The target is an anti-sigma factor antagonist: MISHLTQGSLCAHYKGRKMLAEIRQREGIIVIRPTGRMIGAANAELRQQITEELEEHFEAPKVLFNLEAVTRMDSSGLGTLVSAHVTTSRKGGRTALVNAGAHIRNLLVLGRLMTVFETYETEDEAVLAMTAE

The starting binder is a nanobody, numbered sequentially along its chain: QVQLQESGGGLVQAGGSLRLSCAASGSTFGIDRMGWYRQAPGKEREFVATIWRDGSAGYADSVKGRFTISRDNAKNTVYLQMNSLKPEDTAVYYCAVVVPLDSGGYYYGRYWGQGTQVTVSS

Here is the predicted structure of the unmutated complex.
Amino acid sequence: MISHLTQGSLCAHYKGRKMLAEIRQREGIIVIRPTGRMIGAANAELRQQITEELEEHFEAPKVLFNLEAVTRMDSSGLGTLVSAHVTTSRKGGRTALVNAGAHIRNLLVLGRLMTVFETYETEDEAVLAMTAE
Amino acid sequence: QVQLQESGGGLVQAGGSLRLSCAASGSTFGIDRMGWYRQAPGKEREFVATIWRDGSAGYADSVKGRFTISRDNAKNTVYLQMNSLKPEDTAVYYCAVVVPLDSGGYYYGRYWGQGTQVTVSS
């Protein structure tokens, strides 16, 4: 929930000490792990967080969403993933999902997005696939 | 904690130039990258430029060719040289830095300055 700048604010545990997504790097892959509900207005700050991270990467970024901690998602949450994919693709990169539960896969089907994202069952599997090239 | 101090904002006529500075202090070991964002009234904060530790830099399309980012790693300071300023560049400019939070370099924190006003009059 950090959306406002204060000198020295730490975005990993936002102002108010709750993180919207954990962002880390693994073998040159930007791993984004959202936690909780990706629904409605809660997505605004998450989308901003993700956008800012991705804007700073210029050359073919490899982005992996680990959705293991996402408890609920609606079309707004799906839009957040699509926005990240569009940004990444403009830079020549690739976007993958891991640990997408049945509810998220169902949203991908309903949104006609099953072919937009690479999907894997585990983070290890995704990392292996994304670093093989 | 990292503390950021921006300076260099002000009022300038269209076609003019300004140079912004941002000095980082505190827990600044291993700053991964430093950058600038801006926010005009009623708009969302937008990316302007970033520069990585190795000196590689990137820019938003709207500022390419007019703005130049640079950094002094010894002083943990980032600069934004803004030339050929236009009224649409009017905004509060925010410094941002990204630092590792752990010794393995797995987790990163982002810190923001309080902002400096840039006003470009026509």

All structures here are predicted, and every binding outcome is computed from them rather than measured.

## Trial 1: position 107

Is Tyr107→Val a neutral change for binding? No, it is predicted to help, and it becomes the reference, the design we build on. In the binder's CDR3 loop, valine rests against the target's strand residues Glu22 and Arg24, as tyrosine did. The pose shifts: binder Tyr108 gains a backbone-to-backbone hydrogen bond with target Ile23, while binder Trp52 leaves target Phe58. Valine favors extended backbones, which may help the loop pair with the strand.

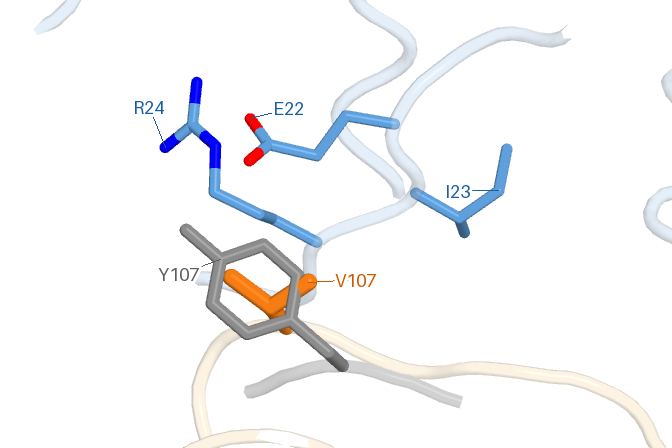
Tyr107→Val beside target Glu22, Ile23 and Arg24, with the old side chain gray, the new one orange and target residues blue. Each close-up shows one of several predicted models, with close polar atoms joined by dashes; the text counts only contacts that most of the models share.

## Trial 2: positions 108 and 109

After Tyr108→Met/Gly109→Leu, does binding go down? No, predicted binding goes up, and both mutations join the reference. Methionine keeps the backbone bond to target Ile23 and the packing against Gln25. Leucine reaches target Met19, where glycine had no lasting partner, and in the shifted pose binder Tyr106 settles against target Gln25. The added packing may explain the gain, but we cannot credit either mutation alone.

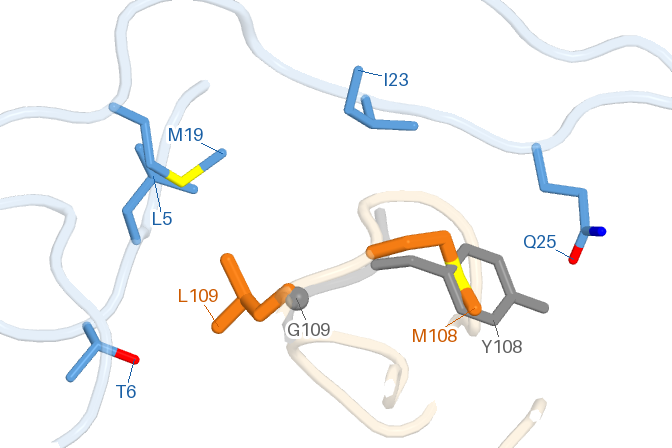
Tyr108→Met/Gly109→Leu with target Met19, Ile23 and Gln25.

## Trial 3: positions 32, 107 and 110

Should we expect Asp32→Asn/Val107→Ile/Arg110→Leu to increase affinity? No, a large decrease is expected, and the reference stands. The variant cannot be placed reliably, so we reason from the old contacts. Binder Asp32 only grazes target Gln25, and Val107 lies against the target strand, but Arg110 forms salt bridges with target Glu53 and Glu56. Leucine cannot make those, so it is the leading suspect.

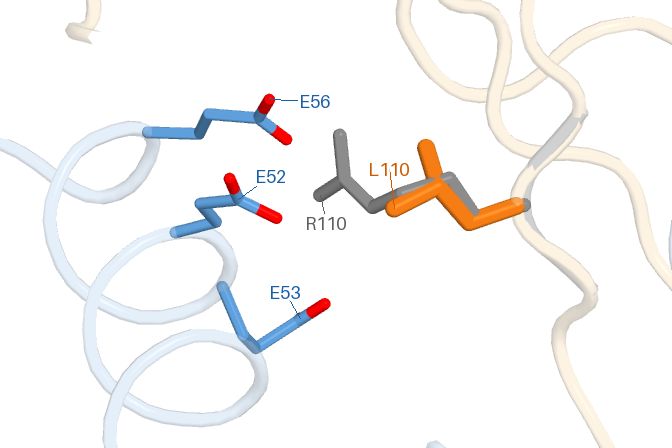
Arg110→Leu laid onto the reference pose, with target Glu52, Glu53 and Glu56.

## Trial 4: positions 32 and 58

Asp32→Asn/Gly58→Lys: keep or toss? Toss; predicted binding worsens sharply. In the reference, these positions merely brush target Gln25 and Phe58, respectively, and the variant has no dependable pose. The contacts do not explain the loss, though lysine may need room that glycine does not.

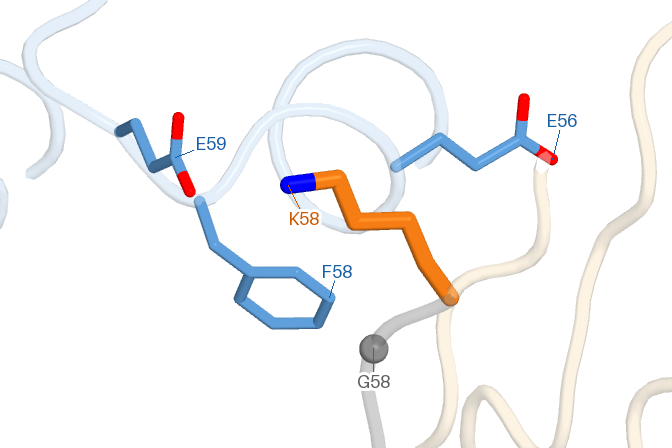
Gly58→Lys with target Glu56, Phe58 and Glu59.

## Trial 5: positions 52 and 58

Is Trp52→Arg/Gly58→Tyr deleterious to binding? Yes, severely so in the prediction, and we discard it. Tryptophan, in CDR2, hydrogen-bonds to the backbone of target Glu56 and leans on His57; arginine hardly reaches either. The new tyrosine does meet target Phe58, but the pose moves and binder Leu109 loses target Met19. The aromatic contact apparently cannot repay these losses.

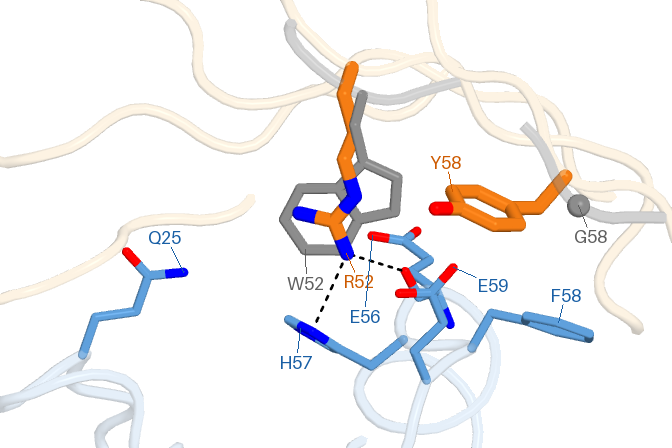
Trp52→Arg/Gly58→Tyr with target Glu56, His57 and Phe58.

## Trial 6: position 52

Is Trp52→Tyr neutral as far as binding goes? Yes, it is predicted to be about neutral, so the reference stays. Tyrosine preserves the bond to the backbone of target Glu56, trades packing on His57 for a hydrogen bond, and touches Phe58. Binder Leu109 loses target Met19, so gains and losses may cancel.

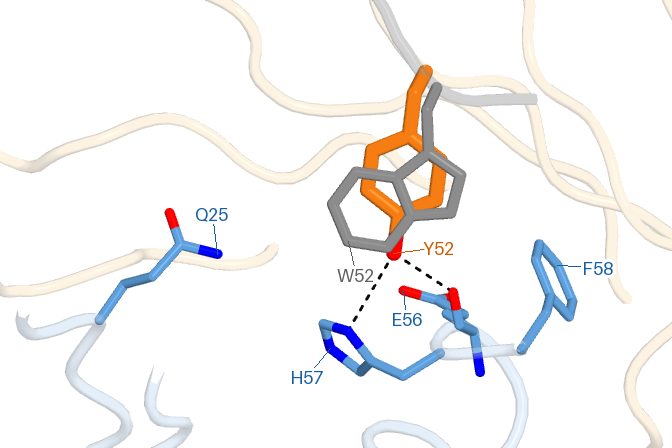
Trp52→Tyr with target Gln25, Glu56, His57 and Phe58.

## Trial 7: positions 50 and 58

Does binding fall after Thr50→Tyr/Gly58→Val? Yes, computed binding falls steeply, and neither mutation is kept. Binder Thr50 sits against target Glu56 and Phe58, and binder Gly58 skims that same ring. No trustworthy pose emerges for the variant, but two larger side chains could crowd this patch.

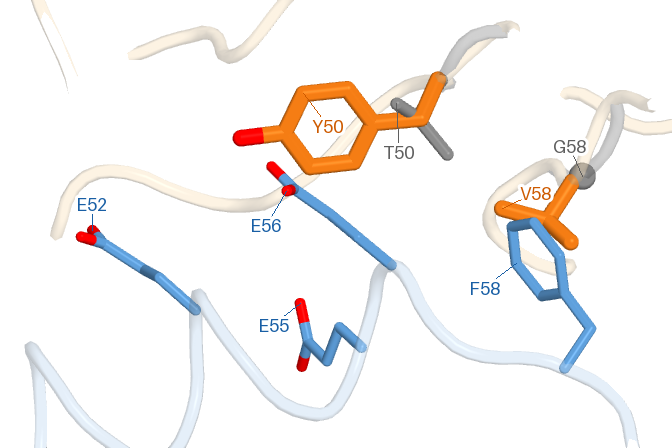
Thr50→Tyr/Gly58→Val laid onto the reference pose, with target Glu55, Glu56 and Phe58.

## Trial 8: positions 59, 106 and 109

Is Tyr59→Met/Tyr106→Phe/Leu109→Val expected to raise affinity? No, a large drop is expected, and the reference holds. There, binder Tyr59 grazes target Phe58, binder Leu109 touches target Met19, and binder Tyr106 lies against target Arg24 and Gln25, pairing backbones with the latter. Phenylalanine could in principle do the same. Without a credible new pose, the cause stays open.

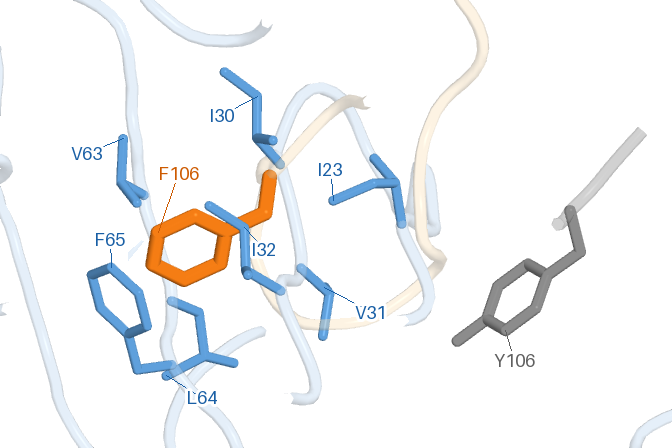
Tyr106→Phe laid onto the reference pose, with target Ile23, Ile30, Ile32 and Phe65.

## Trial 9: position 104

Gly104→Arg: keep or toss? Either would do; modelled binding is about the same, and the reference retains glycine. Neither residue holds a contact with the target, so the added charge finds no partner there. Binder Tyr106 and Leu109 lose their packing on target Gln25 and Met19, apparently at little cost.

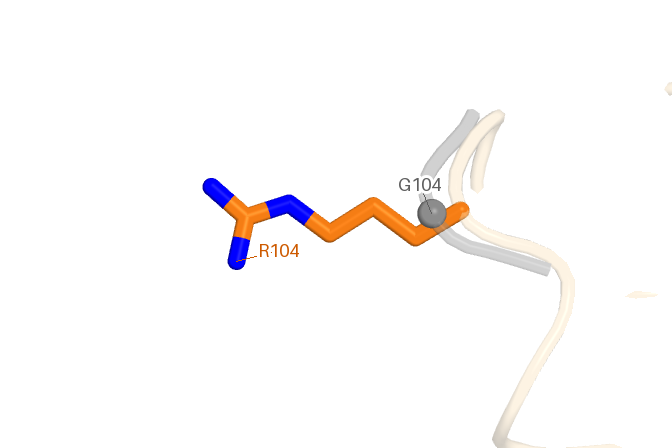
Gly104→Arg, with no target residue near enough to draw.

## Trial 10: positions 52, 59 and 101

Does Trp52→Tyr/Tyr59→Phe/Leu101→Ser harm binding? No, it is predicted to be advantageous, and all three enter the reference. Binder Tyr52 again hydrogen-bonds to target His57 and the Glu56 backbone. Binder Phe59 grazes target Phe58 as its predecessor did, while serine gives up leucine's contact with target His4. Since Trp52→Tyr alone is about neutral, the gain probably needs one or both companions. The pose shifts, but the contacts offer no clear explanation.

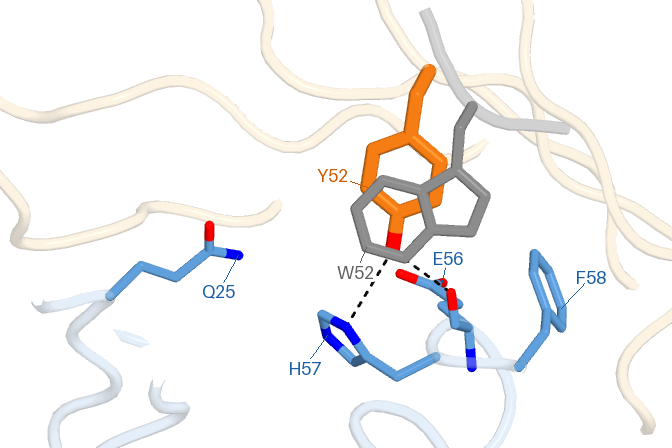
Trp52→Tyr with target Gln25, Glu56, His57 and Phe58.

## Trial 11: positions 52 and 58

With Tyr52→Glu/Gly58→Arg, is binding unchanged? No, the pair is predicted to be highly detrimental, and it is dropped. No reliable pose is found. Glutamate replaces a hydrogen-bond donor to the backbone of target Glu56 and brings negative charge toward an acidic helix. Arginine adds bulk near target Phe58. Either could be responsible.

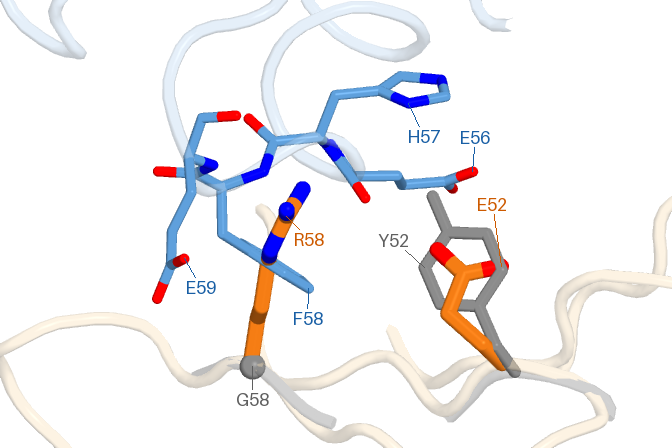
Tyr52→Glu/Gly58→Arg laid onto the reference pose, with target Glu56, His57, Phe58 and Glu59.

## Trial 12: positions 52, 57 and 108

After Tyr52→Arg/Ala57→Thr/Met108→Tyr, does binding go down? Yes, predicted binding declines, and the reference remains. Arginine keeps the hydrogen bonds to target Glu56 and His57 and adds packing on Phe58, which binder position 57 still only brushes. Binder Tyr108 matches methionine's contacts with target Ile23 and Gln25. The pose moves, yet these contacts do not account for the decline.

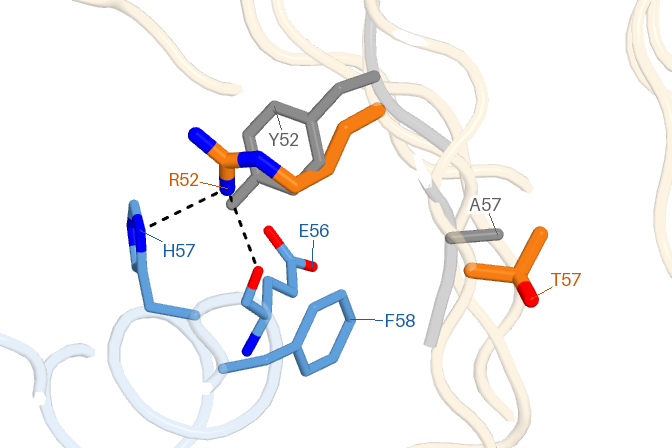
Tyr52→Arg/Ala57→Thr with target Glu56, His57 and Phe58.

## Trial 13: positions 52 and 108

Should Tyr52→Arg/Met108→Tyr increase affinity? No, a decrease is expected, so we set it aside; the previous decline evidently does not require Ala57→Thr. Here arginine rests on target Phe58 but loses tyrosine's hydrogen bonds, and binder Phe47 parts from that ring. Binder position 108 keeps its contacts. Arginine is a plausible cause, although Met108→Tyr also undoes part of an earlier favorable pair.

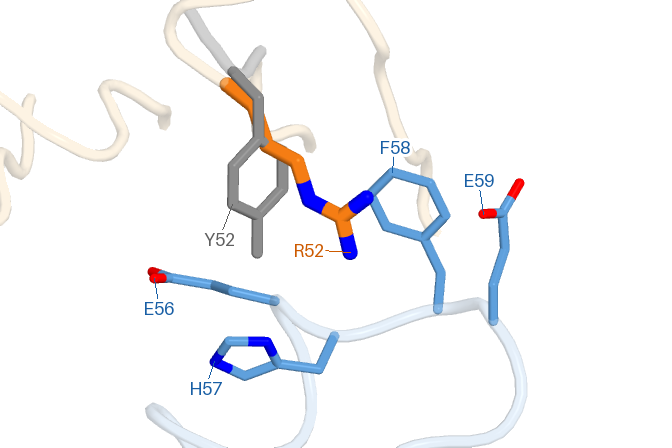
Tyr52→Arg with target Glu56, His57, Phe58 and Glu59.

## Trial 14: positions 32, 50 and 109

Asp32→Glu/Thr50→Leu/Leu109→Tyr: keep or toss? Toss; computed binding is much worse. The longer glutamate gains a hydrogen bond to target Gln25, and binder position 109 now lacks a stable contact with either side chain. Leucine meets target Glu56 and Phe58 as threonine did, but the pose shifts and binder Phe47 loses target Glu56. As in trial 7, bulk at binder position 50 may be the trouble.

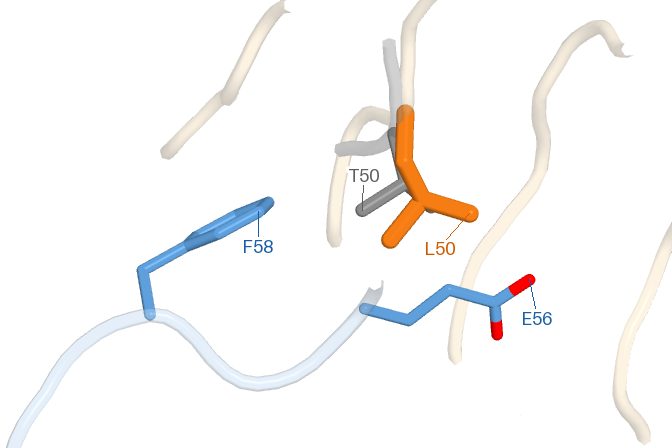
Thr50→Leu with target Glu56 and Phe58.

## Trial 15: position 110

Is Arg110→Ile deleterious to binding? Yes, strongly so by prediction, and arginine stays. Isoleucine cannot form the salt bridges to target Glu53 and Glu56, and no convincing pose remains. This mutation comes alone, so it supports our suspicion from trial 3 that the charge pairing matters.

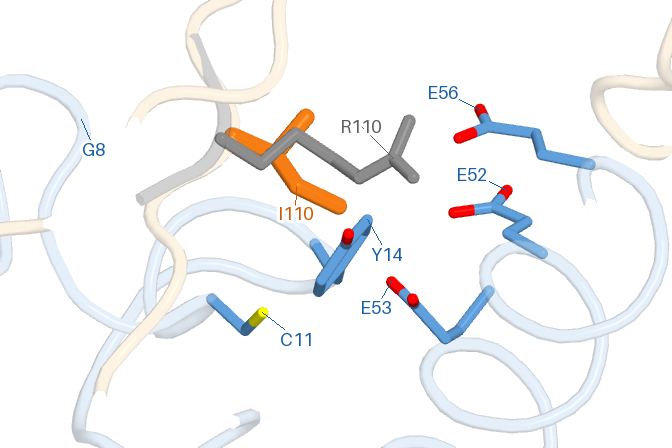
Arg110→Ile laid onto the reference pose, with target Glu52, Glu53 and Glu56.

## What does this target want?

The best design comes from trial 10 and is predicted to bind far better than the start, with a confidently modelled interface. It carries Trp52→Tyr/Tyr59→Phe/Leu101→Ser/Tyr107→Val/Tyr108→Met/Gly109→Leu.

Its sequence is: QVQLQESGGGLVQAGGSLRLSCAASGSTFGIDRMGWYRQAPGKEREFVATIYRDGSAGFADSVKGRFTISRDNAKNTVYLQMNSLKPEDTAVYYCAVVVPSDSGGYVMLRYWGQGTQVTVSS

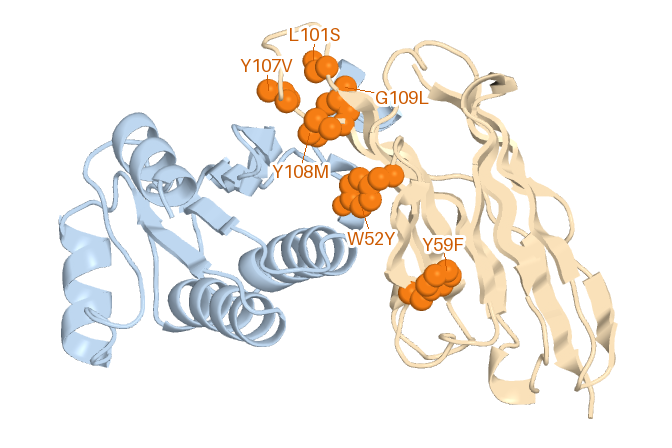
The final complex, with the target pale blue, the binder pale orange and the mutated side chains as orange spheres.

The predictions favor positive charge facing the target's acidic helix: binder Arg33 and Arg110 pair with target Glu53 and Glu56, and binder Arg45 with target Glu52. The binder's aromatic Tyr37, Phe47 and Trp112 line the same helix. Of these binder residues, only Arg110 is tested here.

Along the target's strand, the predictions favor backbone pairing through binder Tyr106 and Met108, with a compact valine between them. At binder position 52, they favor an aromatic hydrogen-bond donor, tyrosine or tryptophan, for the backbone of target Glu56.

They argue most clearly against a hydrophobic replacement for binder Arg110. They also disfavor charge at binder position 52 and larger residues in place of its Thr50 or Gly58, though those warnings rest on combined mutations.